Researcher: The target is a DUF465 domain-containing protein from Oecophyllibacter saccharovorans: MTDEKALRHLASELSTLSKDFNHLRNKALEEHHAERTPQAGAFEVESETLDEAINQLEQIENERKAGPLSAESEKKVTLLHKLVTDMKGKLPVDRK

The starting design is a 64-residue minibinder: HLEEETERAREIRRAKRRFHRLRRRLRGLRRAFGETESEEERMYLNIEIRATQKSIQKIKNNYL

Here is the predicted structure of the unmutated complex.
């Protein structure tokens, strides 16, 4: 069902989110703009969640190169799409 | 040179607070993993569990 193009698009979305959350984590750490509020792991956990999702997607991409995805892997693709949506909802709203 | 030691000590205390919060989060995630009947929710929770474990390990490596 899921083709390689759909997987590459999902990988691009995860990579973009990973960069966004890594930037937020680093900015808060260096600038002390978070009012020194110890939001324990809020951005750090999100960054690690995206890293794990990317790792699982890499495994799925490798499986797809060898043939059709298993039913379990198709379910993981659906869950990774949900995870992208969930993580986008956690980004601060920013204006130009 | 108390200022340097104080700043370092604050960093370590923050890291220890994050470490303990992450351990509580991990226990909650593992409990949810065991309680749910949904295979799909277990797969999602597994991603979160692994990420939380990695965050804990990074704190241990960097500060402890």
């Amino acid at each position: 069902m899921t083709d390689e193009k759909a997987l590459r698009h999902l990988a691009s979305e995860l990579s973009t989110l990973s960069k966004d959350f890594n930037h937020l984590r680093n900015k808060a750490l260096e600038e002390h703009h978070a009012e020194r509020t110890p939001q324990a792991g809020a951005f750090e956990v999100e960054s690690e969640t995206l890293d794990e999702a990317i790792n699982q997607l890499e495994q799925i991409e490798n499986e797809r190169k060898a043939g059709p995805l298993s039913a379990e892997s198709e379910k993981k693709v659906t869950l990774l799409h949900k995870l992208v949506t969930d993580m986008k909802g956690k980004l601060p709203v920013d204006r130009k | 040179h108390l200022e340097e030691e104080t700043e370092r000590a604050r960093e370590i205390r923050r890291a220890k607070r994050r470490f303990h919060r992450l351990r509580r989060r991990l226990r909650g995630l593992r409990r949810a993993f065991g309680e749910t009947e949904s295979e799909e929710e277990r797969m999602y929770l597994n991603i979160e569990i692994r990420a939380t474990q990695k965050s804990i390990q990074k704190i241990k490596n960097n500060y402890l």

Where do they meet?

Modeller: Mostly along the target's helices. On the binder's second helix, M43, Y44 and I47 cover a patch around target L79 and L83, while A51 rests against target E48 and T49. Binder E39, R50 and K58 form salt bridges with target K75, E52 and E48, respectively. From the first helix, R18 pairs with target E44, and binder R25 touches target V45. All structures and effects on binding here are computed, not measured.

Researcher: Could Y to S at position 44, I to K at 47 and S to R at 55 give the binder a tighter hold?

Modeller: No, a far looser hold is predicted. Binder Y44 lay against target L79, K82 and L83 and hydrogen-bonded to D86, while binder I47 met target E52, Q56 and L83. The variant has no reliable placement. Lost hydrophobic packing is plausible, but no single mutation can be blamed.

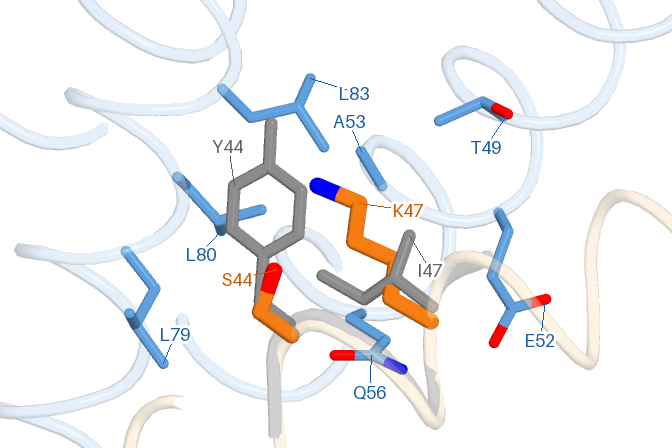
I to K at 47 and Y to S at 44, overlaid on the earlier pose near target E52, L79 and L83, with old side chains gray, new ones orange and target residues blue. Each close-up shows one of several predicted models, with close polar atoms joined by dashes; the text goes by what most predictions agree on, which may be fewer bonds.

Researcher: Could R to I at position 18, M to W at 43 and I to R at 47 weaken the interaction?

Modeller: Yes, it is predicted to weaken greatly. Binder M43 nestled among target E72, K75, K76 and L79. Bulk there, or charge at 47, may fit badly, but the pose is too uncertain to tell.

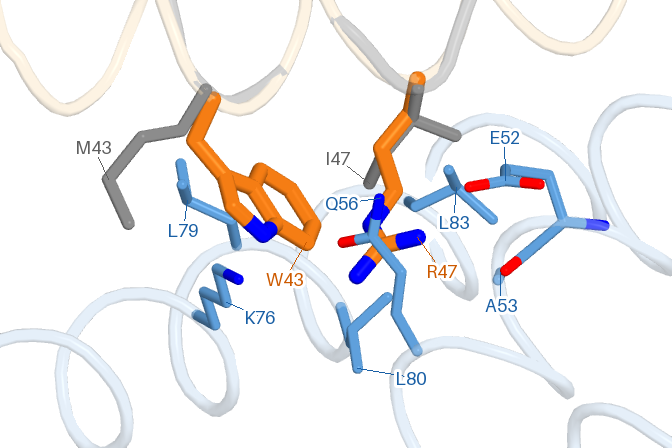
I to R at 47 and M to W at 43, overlaid on the earlier pose near target Q56, K76 and L79.

Researcher: Does A to Q at position 51 tend to improve or spoil binding?

Modeller: It badly spoils predicted binding. The alanine sat against target E48 and T49, and with glutamine no dependable pose emerges. I infer that the helices approach too closely here for a long side chain.

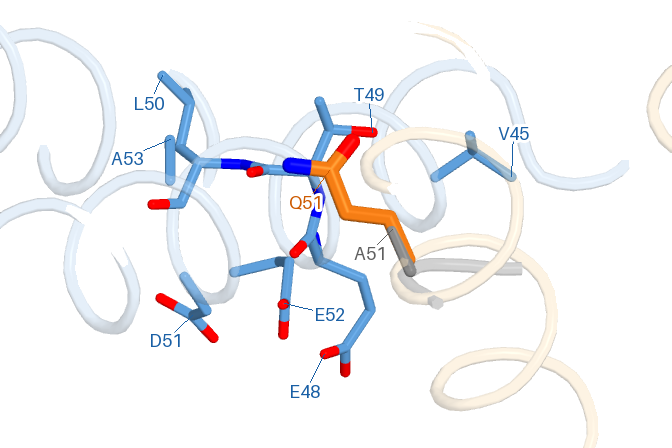
A to Q at 51, overlaid on the earlier pose near target E48, T49 and E52.

Researcher: Does R to E at position 18 make the binder less effective?

Modeller: Yes, less effective in the prediction. Arginine touched target A40 and paired with E44, whereas glutamate keeps no lasting contact and may be repelled. Elsewhere, among other shifts, binder E7 nears the similarly charged target E35.

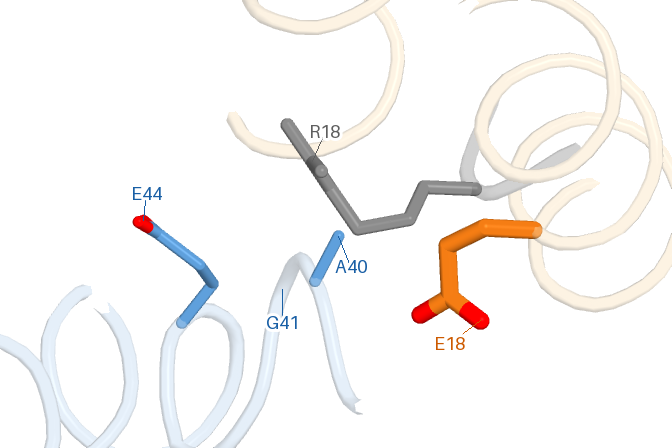
R to E at 18, with target A40, G41 and E44.

Researcher: True or false: combining R to N at position 18, M to E at 43 and Y to K at 44 loosens binding relative to the incumbent, the best design so far.

Modeller: True; modelled binding is far looser, with no trustworthy pose. Charges replace both binder side chains covering target L79, which probably hurts, though this step cannot separate that from the change at 18.

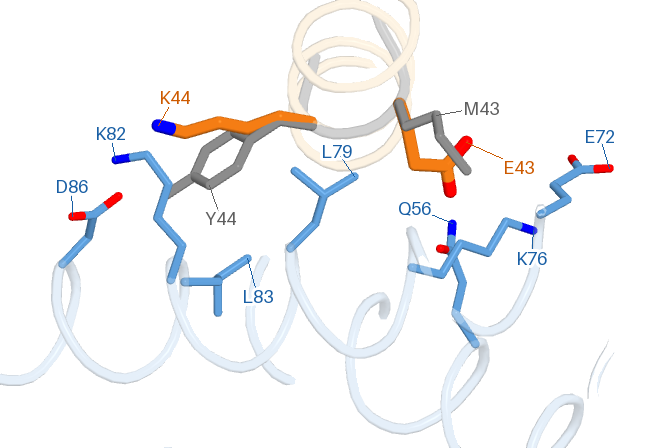
Y to K at 44 and M to E at 43, overlaid on the earlier pose near target K76, L79 and D86.

Researcher: Could R to V at binder position 25 tighten the hold?

Modeller: No, a looser hold is expected. The arginine reached target V45, and valine, presumably too short, loses that contact. Binder I47 also parts from target L83.

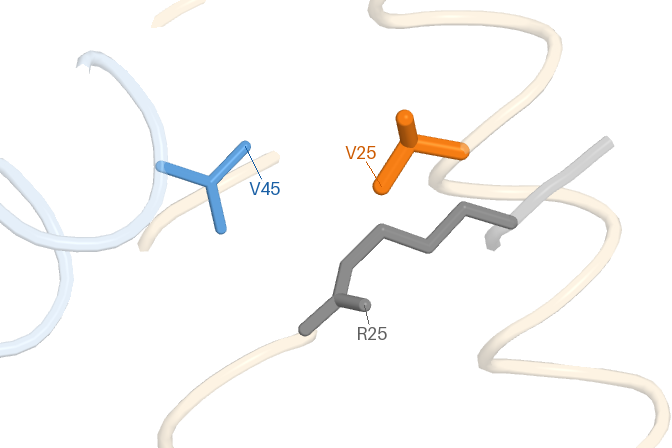
R to V at binder position 25, with target V45.

Researcher: Could R to W at position 50 weaken the interaction?

Modeller: Yes, severely, by the prediction. Arginine both lay against target E52 and formed a salt bridge with it. The variant cannot be placed reliably, perhaps because a bulky, neutral ring suits that acidic spot poorly.

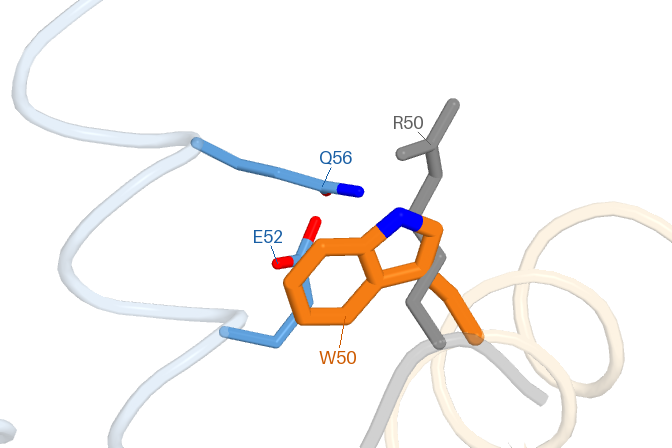
R to W at 50, with target E52 and Q56.

Researcher: Does R to H at position 18 improve or spoil binding?

Modeller: It seems to do neither in the model. Histidine trades target A40 and E44 for G41, and binder R14 gains a hydrogen bond to target H32. The salt bridge thus looks replaceable, suggesting that glutamate's charge was the trouble earlier. The incumbent keeps R18.

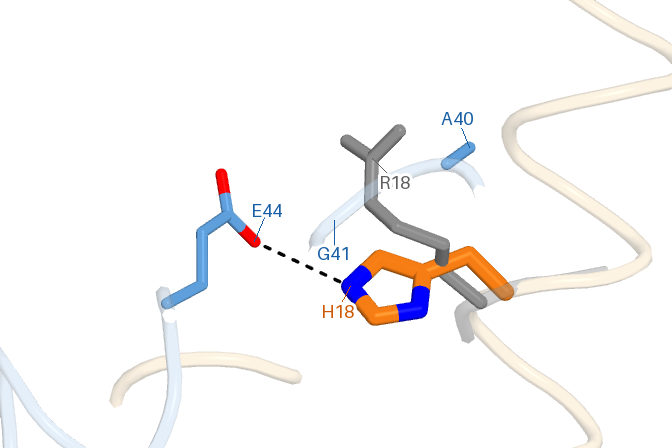
R to H at 18, with target A40, G41 and E44.

Researcher: Does K to G at position 54 make the binder less effective?

Modeller: No, it is predicted to be about equally effective, and is not kept. This second-helix lysine only grazed target E48, and glycine makes no stable contact. Binder R18 and S55 gain polar links to target E48, possibly offsetting packing lost at binder positions 44, 47 and 51.

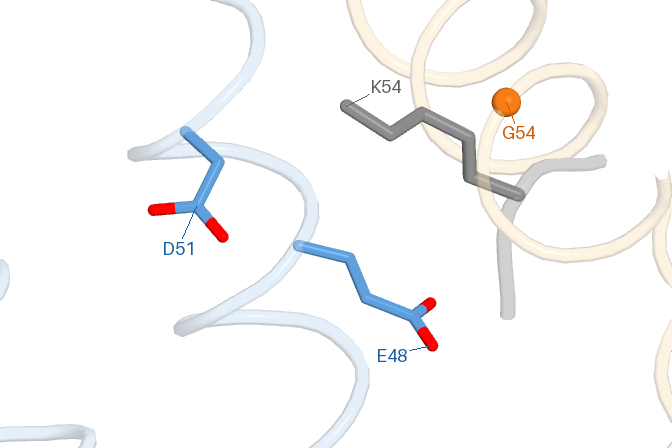
K to G at 54, with target E48 and D51.

Researcher: True or false: the variant with E to M at position 39, I to V at 47 and A to E at 51 binds less tightly than the incumbent.

Modeller: True, far less tightly as modelled, and its placement is uncertain. Methionine cannot keep the salt bridge to target K75, valine shortens a packing side chain, and glutamate brings bulk and negative charge beside target E48. Any could contribute.

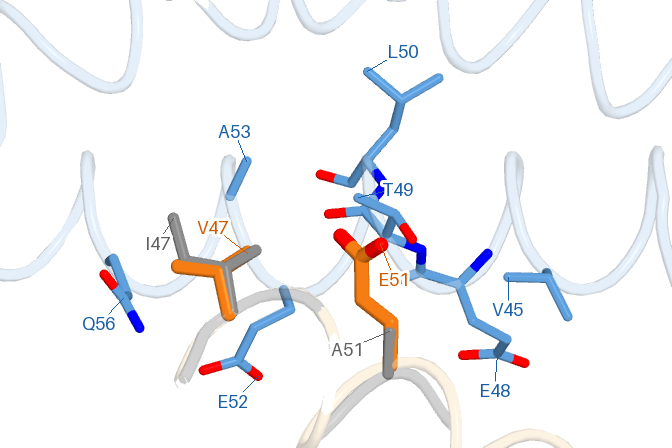
I to V at 47 and A to E at 51, overlaid on the earlier pose near target E48, T49 and E52.

Researcher: Could R to Y at position 50 give a tighter hold?

Modeller: No, the computed hold is far looser. Like tryptophan, tyrosine yields no convincing pose, which suggests that an aromatic ring cannot replace a flexible, positive partner for target E52.

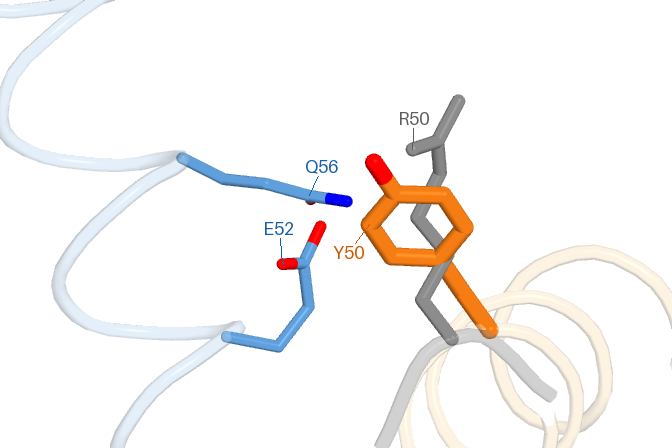
R to Y at 50, with target E52 and Q56.

Researcher: Could R to K at position 17, E to S at 40 and I to V at 47 weaken the interaction?

Modeller: Yes, a large weakening is predicted, with no settled pose. Binder R17 had no regular contact and binder E40 only brushed target L79. Suspicion falls on trimming the well-packed I47, though this step does not isolate it.

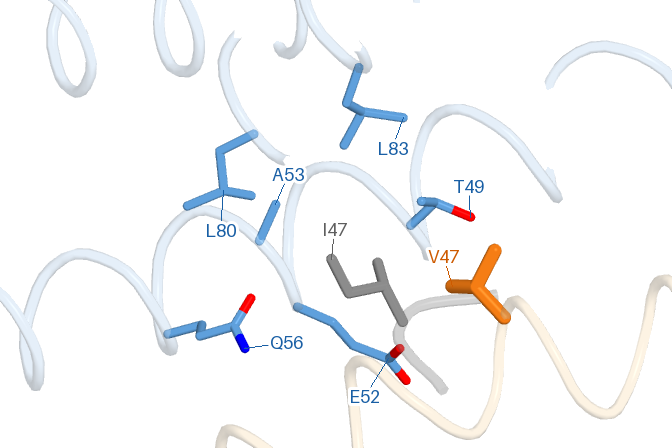
I to V at 47, with target E52, Q56 and L83.

Researcher: Do L to I at position 45, N to E at 46 and R to K at 50 improve or spoil binding?

Modeller: Neither, by the prediction, so the starting design remains the incumbent. The new residues at 45 and 46 make no lasting contact. Lysine preserves both the packing and the salt bridge with target E52, supporting a need for positive charge at 50.

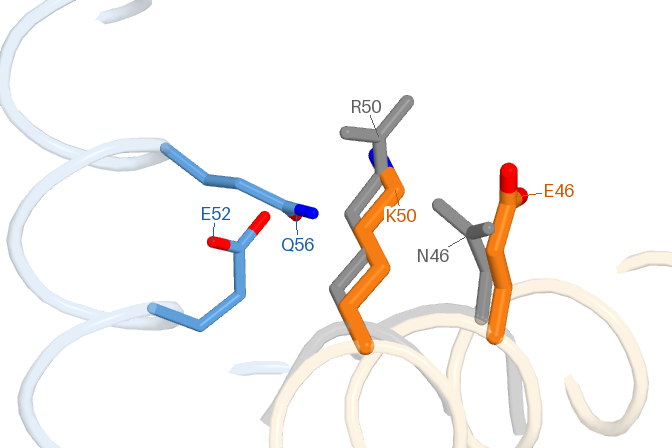
R to K at 50 and N to E at 46, with target E52 and Q56.

Researcher: Do R to I at position 18, R to Y at 21 and A to V at 51 make the binder less effective?

Modeller: Yes, far less effective in the model, which cannot place it reliably. Binder R21 only skimmed target Q39 and A40. Branched valine may crowd target E48 and T49, consistent with the other replacements at 51, but its share is unknown.

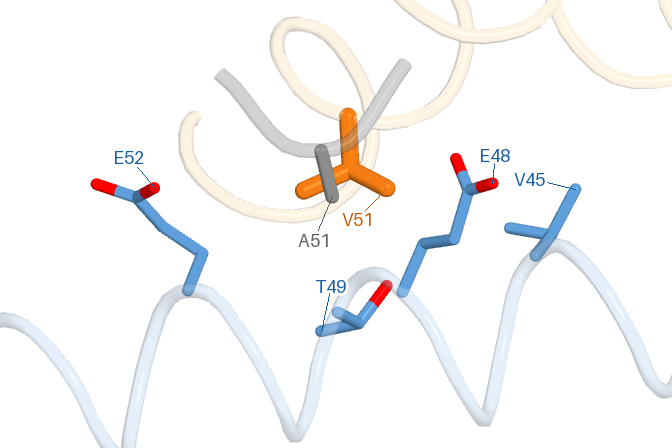
A to V at 51, with target V45, E48 and T49.

Researcher: True or false: the variant with S to N at position 55 binds less tightly than the incumbent.

Modeller: True, it is predicted to bind less tightly. This second-helix serine lightly touched target E44, V45 and E48. Asparagine settles against E48 alone, while binder I47 loses target Q56 and L83, so the gain may come at the expense of packing nearby.

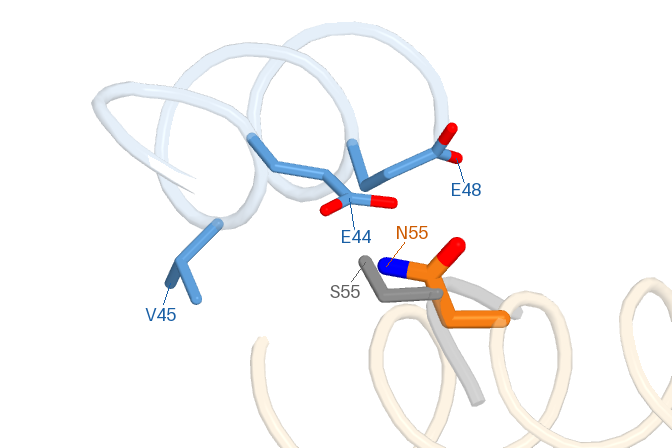
S to N at 55, with target E44, V45 and E48.

Researcher: Could S to M at position 55 give a tighter hold?

Modeller: Yes, a tighter hold is predicted, and this becomes the incumbent. Methionine fits against target E44, V45 and E48, which serine hardly reached. Its flexible, nonpolar chain probably suits the valine and the glutamates' carbon stems better than polar asparagine does.

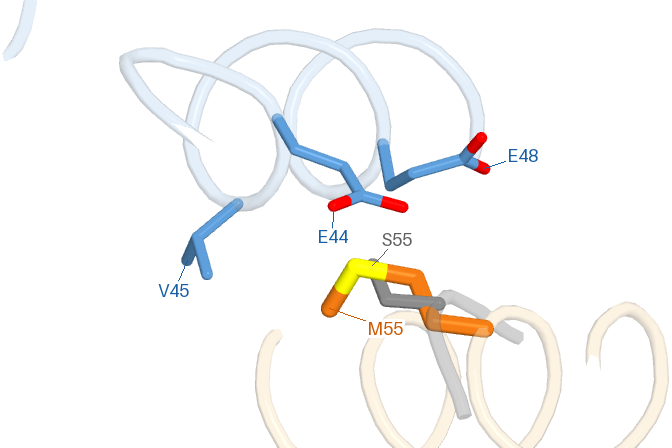
S to M at 55, with target E44, V45 and E48.

Researcher: With M55 in place, could E to G at position 4, N to D at 46 and K to R at 58 weaken the interaction?

Modeller: Unlikely; they are predicted to strengthen it, and all three are carried forward. Binder position 4 stays off the interface, and 46 still grazes target Q56. R58 keeps the salt bridge to target E48 but nears the target's own positive R25. Binder M43 gains packing against target L79 relative to the incumbent. These contacts do not show which mutation helps.

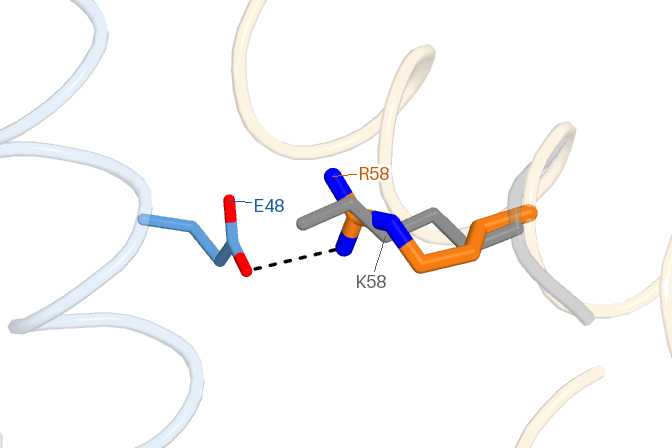
K to R at 58, with target E48.

Researcher: Do L to K at position 22, Y to L at 44 and R to K at 50 improve or spoil binding?

Modeller: They spoil predicted binding and are dropped. Binder K22 gains a salt bridge to target E44 as binder R18 loses its own, and K50 still touches target E52. Leucine keeps target L79 but gives up K82, L83 and the hydrogen bond to D86. Losing tyrosine is the likeliest cause, though unproven.

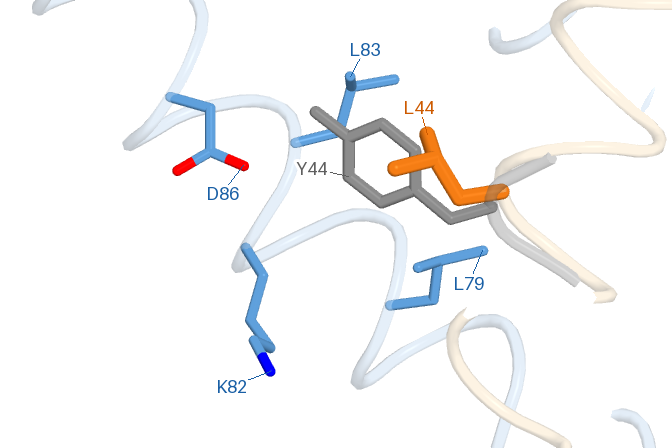
Y to L at 44, with target L79, K82, L83 and D86.

Researcher: Which design is best overall?

Modeller: The one carrying G4, D46, M55 and R58, which has a confidently modelled interface and is predicted to bind far better than the start: HLEGETERAREIRRAKRRFHRLRRRLRGLRRAFGETESEEERMYLDIEIRATQKMIQRIKNNYL

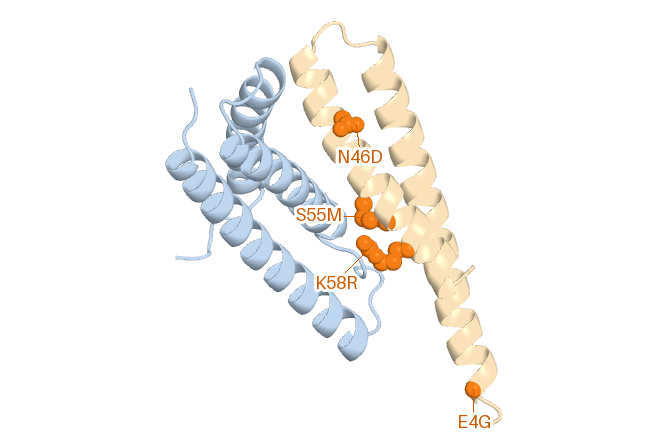
The whole final complex, with the target pale blue, the binder pale orange and side chains that differ from the start as orange spheres.

Researcher: What does this target want from a binder?

Modeller: The predictions favor a helix that combines close packing with complementary charge. On the binder, that means small alanine at 51, methionine at 55, and arginine or lysine at 50 and 58, facing target E52 and E48. They also favor keeping binder M43, Y44 and I47, although these only changed alongside other residues, and the long binder R25 that reaches target V45. Position 54 is more forgiving, and 18 accepts histidine.

They disfavor aromatic rings at 50, larger residues at 51, negative charge at 18, valine at 25 and asparagine at 55. Shrinking or charging the packing residues at 43, 44 and 47 also looks risky.